# A minibinder against a plasmid maintenance system killer protein

Target, a plasmid maintenance system killer protein from Bacilli: MKIYSTTKLLKILRSKELMNKRFGSKRGTLIQRRITEFKAADTLEDIKHLPPQRLHKLTGNRANEFAVNVNENYRIVFYALDVNDEITVNKHKAVSVYIKEVVDYHEA

Starting minibinder, 68 residues: MDLEKYLTAENIKKIISFLKEQLKQGKITWKKFLLIVAYLEDKVPDEVFKVHEEEVRKVVKSAPKKNQ

Predicted structure:
């Protein structure tokens, strides 16, 4: 899948060195693994609801947002886009992602 | 040009409201909206970041459920 984000976050996600500096070596490795899984997926249907990814939709003020787990305390929050460049919550329609943030679960 | 001076909390609200109208009128896609707000997020002063985040979240929350 294609991954979009801010220029600052994309620069970090594309560099193991910057990832380790920002998130630490252990967490940075787990984040990179999630990014690799996104890149390899054709749609969000290929991302698991079960551990370790625990793909899930957010609700309330986070409506139209998805998250995957990095570890027990950290997650990647993102929007999903369909082939028409529109926001979708439908995993089989989701062909690209916009990564909003990588945050502590209690801060999201 | 020093874009950061122009990106006040008031101006961010105006810009995002304008982009929301462009979305409603079908003049831009959600991808285009997100890429524009990503550019703004990279440029906003630290004291404006929270306002920018809240305004974007409000727009995303309002996305049409017909595409959901």
């Amino acid at each position: 899948m294609k991954i979009y984000s801010t220029t600052k976050l994309l620069k970090i996600l594309r560099s193991k060195e910057l990832m380790n500096k920002r998130f630490g070596s252990k967490r940075g490795t787990l984040i990179q693994r999630r990014i690799t899984e996104f890149k390899a997926a054709d749609t969000l249907e290929d991302i698991k609801h079960l551990p370790p990814q625990r793909l899930h939709k957010l609700t309330g003020n986070r409506a139209n947002e998805f998250a995957v787990n990095v570890n027990e305390n950290y997650r990647i929050v993102f929007y999903a886009l369909d082939v028409n460049d529109e926001i979708t919550v439908n995993k089989h329609k989701a062909v690209s992602v916009y990564i909003k943030e990588v945050v502590d679960y209690h801060e999201a | 040009m020093d874009l950061e001076k122009y990106l006040t909390a008031e101006n961010i609200k105006k810009i995002i409201s304008f982009l929301k109208e462009q979305l409603k009128q079908g003049k831009i896609t959600w991808k285009k909206f997100l890429l524009i707000v990503a550019y703004l997020e990279d440029k906003v002063p630290d004291e404006v970041f929270k306002v920018h985040e809240e305004e974007v979240r409000k727009v995303v929350k309002s996305a049409p459920k017909k595409n959901q």

The site comprised target strand residues including Tyr4, Tyr79, Leu81, Tyr98, Lys100 and Glu101, together with the Thr6 to Lys8 segment and the loops around Asn64 and Ile87. The binder met it with helix 2, helix 3 and a C-terminal tail. All structures and outcomes were computed from models, and none was measured.

Each trial edited the incumbent, the best design so far. Edited residues are always the binder's, and the partners they touched are the target's.

## Helices 2 and 3 at the target's strands

Trial 1 changed tryptophan 30 to alanine, leucine 34 to phenylalanine and arginine 57 to threonine. Trp30 had rested on Glu86 and Ile87, Leu34 on Tyr79 and Tyr98, and Arg57 had sat near the like charges of Arg62 and Lys100. The variant was predicted to bind far worse. It could not be placed reliably, so contacts offered no explanation.

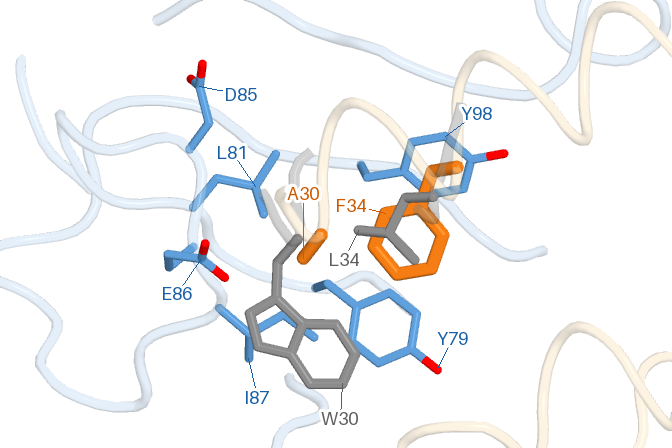
Tryptophan 30 to alanine and leucine 34 to phenylalanine, with old side chains gray, new ones orange, and target residues including Tyr79, Ile87 and Tyr98 blue. Dashes in these pictures mark polar contacts in a single prediction; the text goes by what most predictions agree on, which may be fewer bonds.

Trial 2 paired leucine 34 to phenylalanine with glutamate 53 to serine. Leu34 had touched Tyr79 and Tyr98, while Glu53 had lain near Glu101, another acid. This design outperformed the start in silico and became the incumbent. Phe34 kept both tyrosines and reached Leu81 and Ile87, and Ser53 hydrogen-bonded to Lys100, although binder Leu35 lost contact with Tyr4. Fuller hydrophobic packing and less charge repulsion may both have helped.

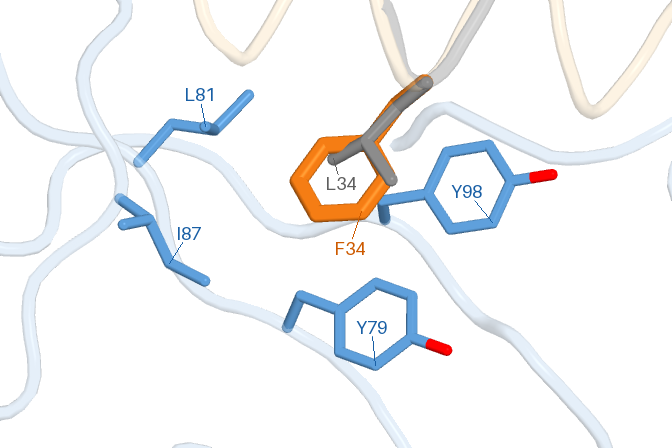
Leucine 34 to phenylalanine among target Tyr79, Leu81, Ile87 and Tyr98.

Trial 3 changed glutamate 41 to histidine, aspartate 42 to alanine and valine 56 to histidine. Glu41 had touched Thr6, Asp42 had hydrogen-bonded to Thr7 and Lys8, and Val56 had grazed Tyr79. Predicted binding was far worse. No dependable pose emerged, but alanine's inability to make the aspartate's side-chain hydrogen bonds was one plausible cause.

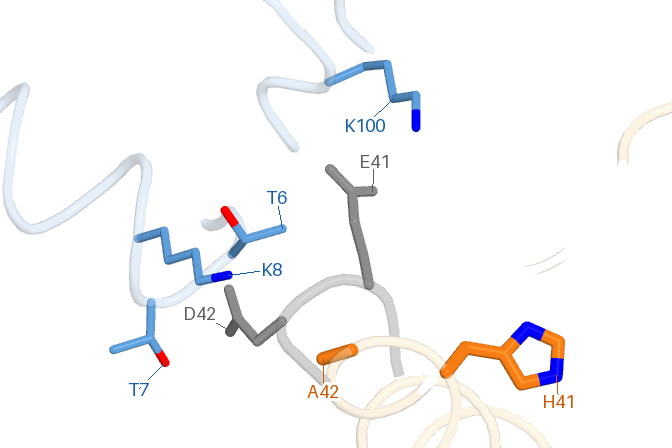
Aspartate 42 to alanine and glutamate 41 to histidine, overlaid on the earlier pose beside target Thr6, Thr7 and Lys8.

## The tail and the target's loops

Trial 4 combined lysine 43 to asparagine, valine 60 to alanine and lysine 65 to leucine. Lys43 had lacked a steady partner, Val60 had met Asn64 and Tyr79, and Lys65 had brushed Val89. The result was predicted to bind better, and all three edits were carried forward. Leu65 packed against Ile87 and Val89, Ala60 retained Tyr79 and its backbone bond to Asn64, and Asn43 stayed free. Binder Arg57 also gained a salt bridge to target Glu65. Leucine probably suited the nonpolar patch better than lysine, though no edit was tested alone.

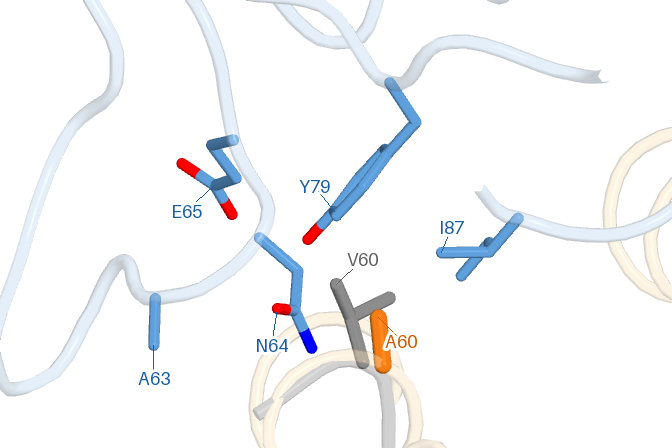
Valine 60 to alanine near target Asn64, Glu65 and Tyr79.

Trial 5 changed threonine 29 to lysine and alanine 63 to tyrosine, at loop positions that had touched Asp85 and Ile87 respectively. It underperformed the incumbent in silico by a wide margin. Lys29 bonded to the Asn84 backbone and met Asp85 and Glu86, but Tyr63 left Ile87 and only skimmed Asn64. Binder Ser53 lost its bonds to Lys100. The tyrosine may have been too bulky for alanine's place.

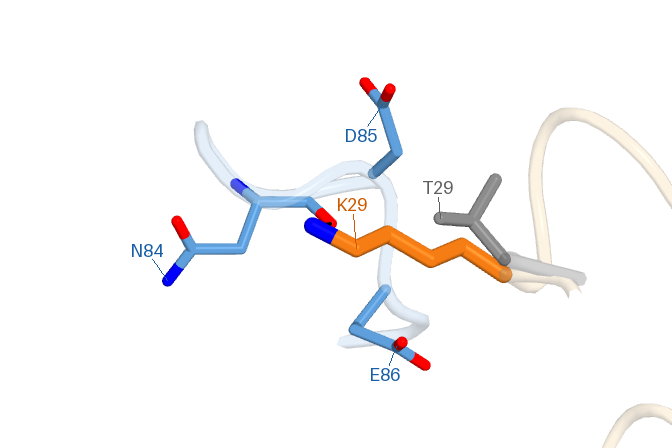
Threonine 29 to lysine beside target Asn84, Asp85 and Glu86.

Trial 6 introduced leucine 23 to tyrosine, leucine 35 to aspartate and lysine 61 to alanine. Leu23 had made no lasting contact, Leu35 had lain against Tyr4 in this incumbent, and Lys61 against Asn61. The design was predicted to bind much worse and had no trustworthy pose. Putting a charge against an aromatic ring could have contributed.

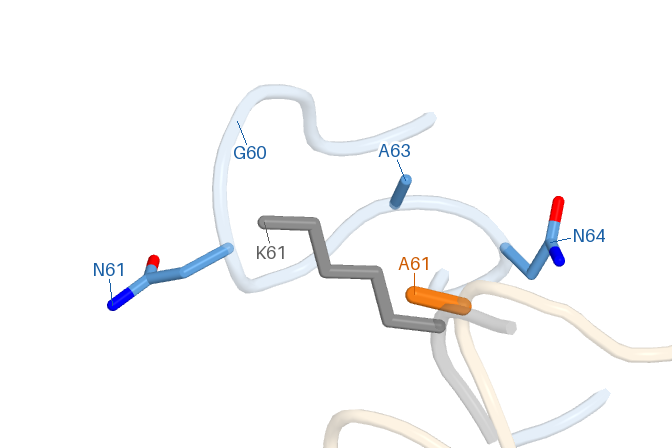
Lysine 61 to alanine near target Asn61 and Asn64.

## Helix 3 and the charged patch

Trial 7 changed leucine 23 to tyrosine and arginine 57 to threonine. Leu23 had been off the interface, whereas Arg57 had packed against Asn61, Arg62 and Lys100 and formed salt bridges with Glu65 and Glu101. The pair underperformed severely in silico. Its placement was uncertain, but a short, neutral threonine could not have replaced those bridges.

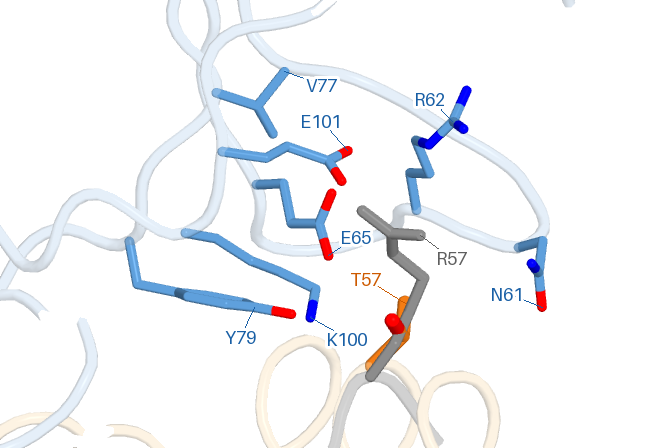
Arginine 57 to threonine, overlaid on the earlier pose among target Glu65, Lys100 and Glu101.

Trial 8 joined tryptophan 30 to alanine with arginine 57 to threonine, replacing the ring on Glu86 and Ile87 and the bridge to Glu65 and Glu101. Binding was predicted to be far worse. Ala30 still touched the loop and kept the backbone bond to Asp85, while Thr57 hydrogen-bonded to Lys100 and binder Ser53 no longer did. Lost salt bridges and a smaller buried surface were likely costs.

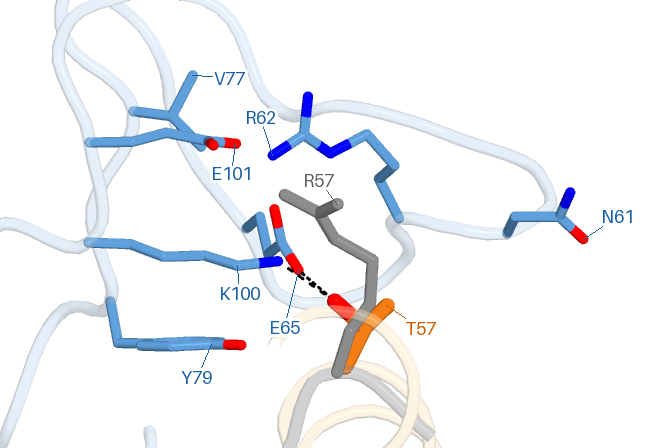
Arginine 57 to threonine with target Arg62, Glu65, Lys100 and Glu101.

Trial 9 changed asparagine 11 to arginine, serine 53 to aspartate and arginine 57 to threonine. Asn11 had lacked a stable contact, Ser53 had bonded to Lys100, and Arg57 had bridged the two glutamates. This variant was predicted to bind worse. Asp53 formed a salt bridge with Lys100, Thr57 hydrogen-bonded to it, and Arg11 found no partner. The new ion pair may have partly offset the missing arginine, since the setback was smaller than in trial 8.

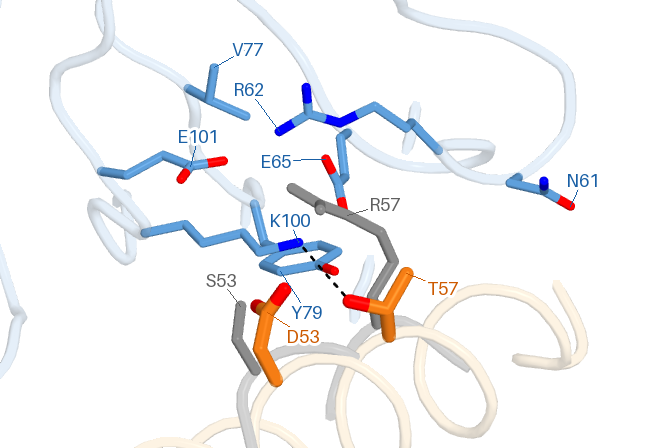
Arginine 57 to threonine and serine 53 to aspartate near target Glu65, Lys100 and Glu101.

Trial 10 tested asparagine 11 to arginine, off the interface, with lysine 61 to alanine. Lys61 had touched Asn61 and bonded through its backbone to Asn64. The design performed about as well as the incumbent in silico and was not adopted. Arg11 stayed unengaged, and Ala61 only brushed target Asn61, Ala63 and Asn64, suggesting that the lysine side chain added little.

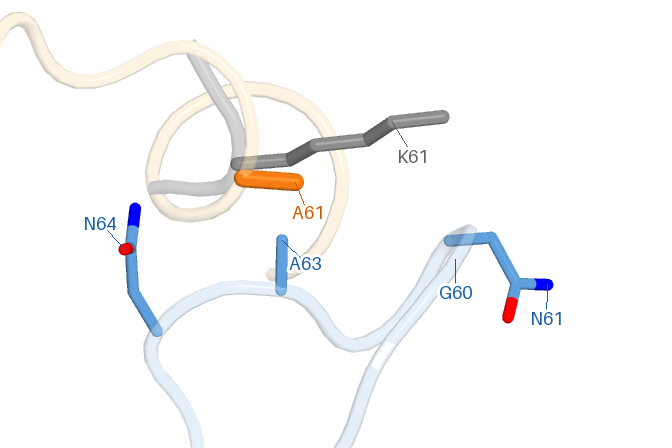
Lysine 61 to alanine beside target Asn61, Ala63 and Asn64.

## The ends of helix 2

Trial 11 changed glutamate 41 to methionine and lysine 61 to alanine, where the old side chains had met Thr6 and Asn61 respectively. It was predicted to bind far worse. Met41 still touched Thr6, Ala61 kept the backbone bond to Asn64, and binder Asp46 gained a salt bridge to Lys8. However, binder Asp42 lost a bond to Lys8, and Ser53 let go of Lys100. Comparison with trial 10 pointed toward the methionine, but these mixed changes did not explain the size of the drop.

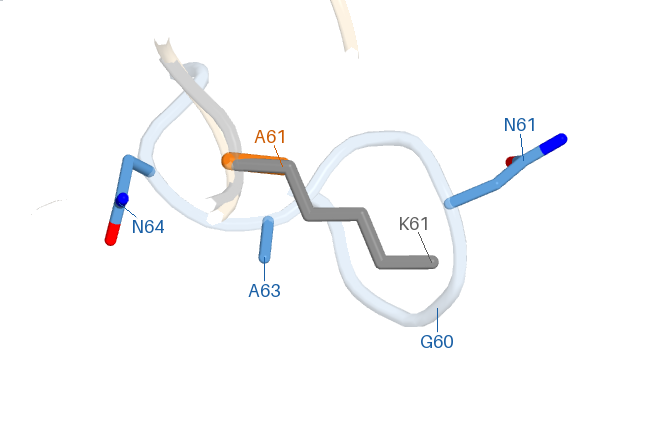
Lysine 61 to alanine with target Gly60, Asn61 and Asn64.

Trial 12 combined tryptophan 30 to alanine with leucine 65 to proline. Both old residues had touched Ile87, with Trp30 also on Glu86 and Leu65 on Val89. In silico, the variant greatly underperformed. Ala30 stayed on the loop, but Pro65 had no steady contact and binder Ser53 lost Lys100. Thinner hydrophobic cover around target Ile87 was a likely reason.

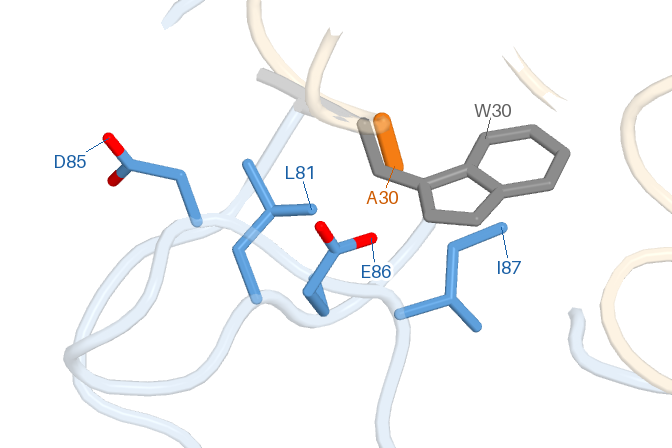
Tryptophan 30 to alanine beside target Asp85, Glu86 and Ile87.

Trial 13 changed tryptophan 30 to alanine and valine 44 to alanine. Trp30 had covered Glu86 and Ile87, while Val44 had no regular partner. Predicted binding was again much worse. Ala30 held the loop and Ala44 grazed Lys8, but binder Ser53 lost Lys100 and Arg57 stopped packing against Glu65. Every design with Ala30 had fared poorly, suggesting that the large ring mattered, though that edit never came alone.

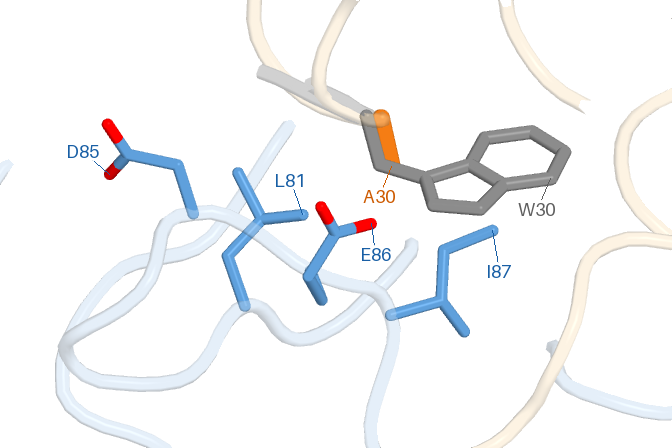
Tryptophan 30 to alanine with target Leu81, Glu86 and Ile87.

## The aromatic surface and its polar rim

Trial 14 brought together leucine 35 to aspartate, arginine 57 to threonine and lysine 61 to alanine. Their respective partners had included Tyr4, the Glu65 and Glu101 pair, and Asn61. The design underperformed heavily in silico. Asp35 hydrogen-bonded to Tyr98 and Thr57 to Lys100, but binder Lys31 lost its bond to Tyr4, Phe34 left Leu81 and Ala38 left Tyr98. The new hydrogen bonds apparently could not repay the lost packing and salt bridges.

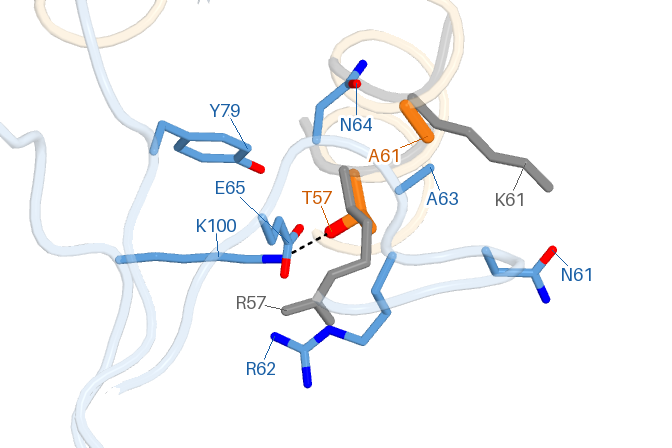
Arginine 57 to threonine and lysine 61 to alanine near target Asn61, Asn64, Glu65 and Lys100.

Trial 15 changed valine 56 to threonine and arginine 57 to threonine. Val56 had lightly touched Lys100, and Arg57 had paired with both glutamates. The variant was predicted to bind far worse. Thr56 had no stable partner and Thr57 bonded only to Lys100, while binder Ser53 and Asp42 lost hydrogen bonds. The absent salt bridges were again a likely cause.

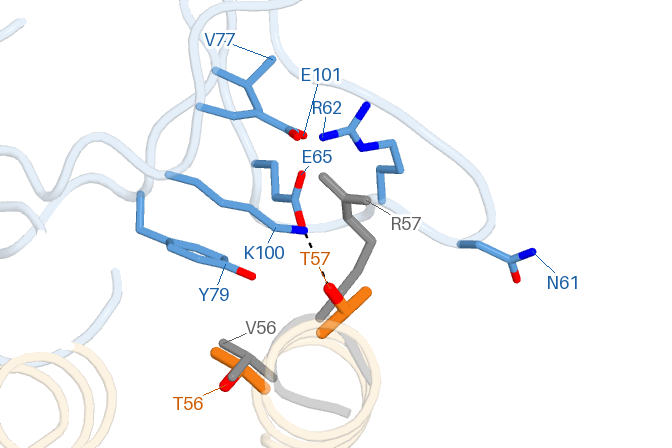
Valine 56 to threonine and arginine 57 to threonine beside target Glu65, Tyr79, Lys100 and Glu101.

Trial 16 paired arginine 57 to serine with alanine 60 to lysine. Arg57 had engaged the charged patch, and Ala60 had sat against Tyr79. This design fell far below the incumbent in silico and yielded no reliable pose. A nearby lysine apparently could not stand in for the arginine, and it may have crowded target Tyr79.

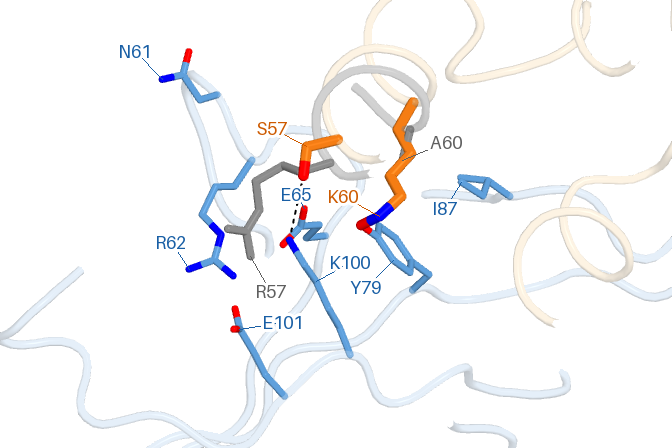
Arginine 57 to serine and alanine 60 to lysine near target Glu65, Tyr79 and Glu101.

Trial 17 changed lysine 31 to tyrosine, lysine 61 to threonine and leucine 65 to glutamine. Lys31 had bonded to Tyr4 and Asp85 and touched Leu81, Lys61 had met Asn61, and Leu65 had covered Ile87 and Val89. Much worse binding was predicted. With the pose unresolved, disruption at target Tyr4 and a polar group on the nonpolar loop patch remained only possible causes.

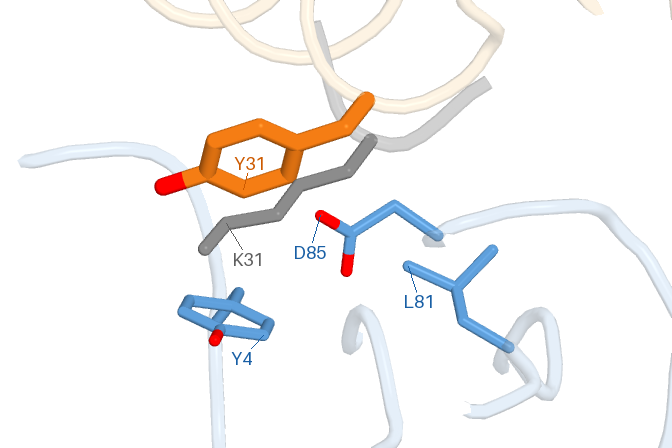
Lysine 31 to tyrosine among target Tyr4, Leu81 and Asp85.

Trial 18 combined arginine 57 to tyrosine, alanine 60 to leucine and leucine 65 to glutamate. The old residues had engaged the charged patch, Tyr79, and Ile87 with Val89, respectively. The variant underperformed by a large margin in silico. Tyr57 merely grazed Asn61, Leu60 stayed on Tyr79, and the new glutamate turned to target Lys57 and Ala63. Binder Asp42 also lost contacts with Thr6 and Lys8. A new salt bridge to target Lys57 seemingly could not offset these losses.

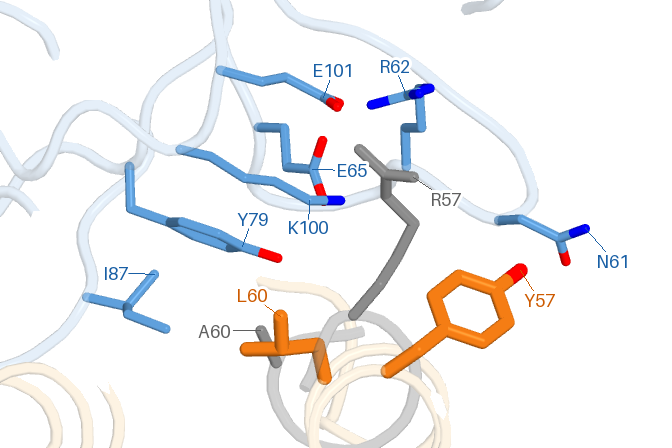
Arginine 57 to tyrosine and alanine 60 to leucine with target Asn61, Glu65 and Tyr79.

Trial 19 changed phenylalanine 34 to methionine, arginine 57 to phenylalanine and leucine 65 to phenylalanine. Phe34 had nestled among Tyr79, Leu81, Ile87 and Tyr98, Arg57 had bridged the glutamates, and Leu65 had touched Ile87 and Val89. The design was predicted to bind far worse, and its position on the target was uncertain. A nonpolar ring probably suited the charged patch poorly, though the other edits may have contributed.

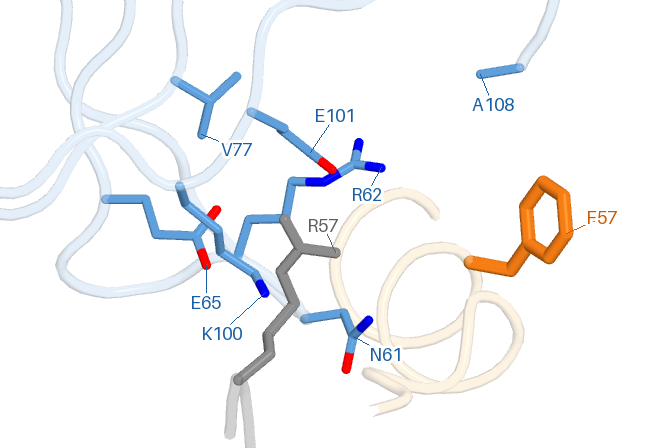
Arginine 57 to phenylalanine, overlaid on the earlier pose near target Glu65, Lys100 and Glu101.

## The whole interface

The best design was the one from trial 4: MDLEKYLTAENIKKIISFLKEQLKQGKITWKKFFLIVAYLEDNVPDEVFKVHSEEVRKVAKSAPLKNQ

It carried leucine 34 to phenylalanine, lysine 43 to asparagine, glutamate 53 to serine, valine 60 to alanine and lysine 65 to leucine. It was predicted to bind far better than the start, with a confidently modelled interface.

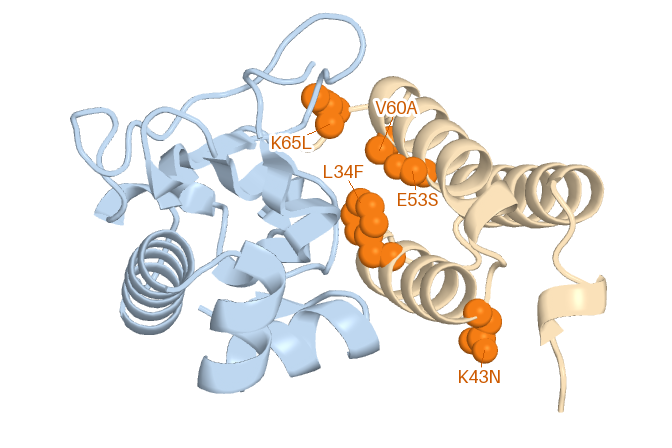
The final complex, with the target pale blue, the binder pale orange and side chains that differ from the start as orange spheres.

The predictions favored hydrophobic cover from the binder: an aromatic ring at 34 among target Tyr79, Leu81, Ile87 and Tyr98, tryptophan at 30 over Glu86 and Ile87, and leucine at 65 on Ile87 and Val89. On helix 3 they favored arginine at 57 to bridge target Glu65 and Glu101, a small hydrogen-bonding residue at 53 for Lys100, and a small side chain at 60 against Tyr79. They also favored keeping binder Lys31 and Leu35 at Tyr4, and Glu41 and Asp42 along Thr6 to Lys8. Binder positions 11 and 61 appeared more tolerant.

Because edits always came in groups, these preferences were inferences. The changes to avoid, as predicted, were replacing binder Arg57 with any of the neutral residues tried, trimming Trp30 or Asp42, adding bulk at 60 or 63, and putting polar or charged side chains at 35 or 65.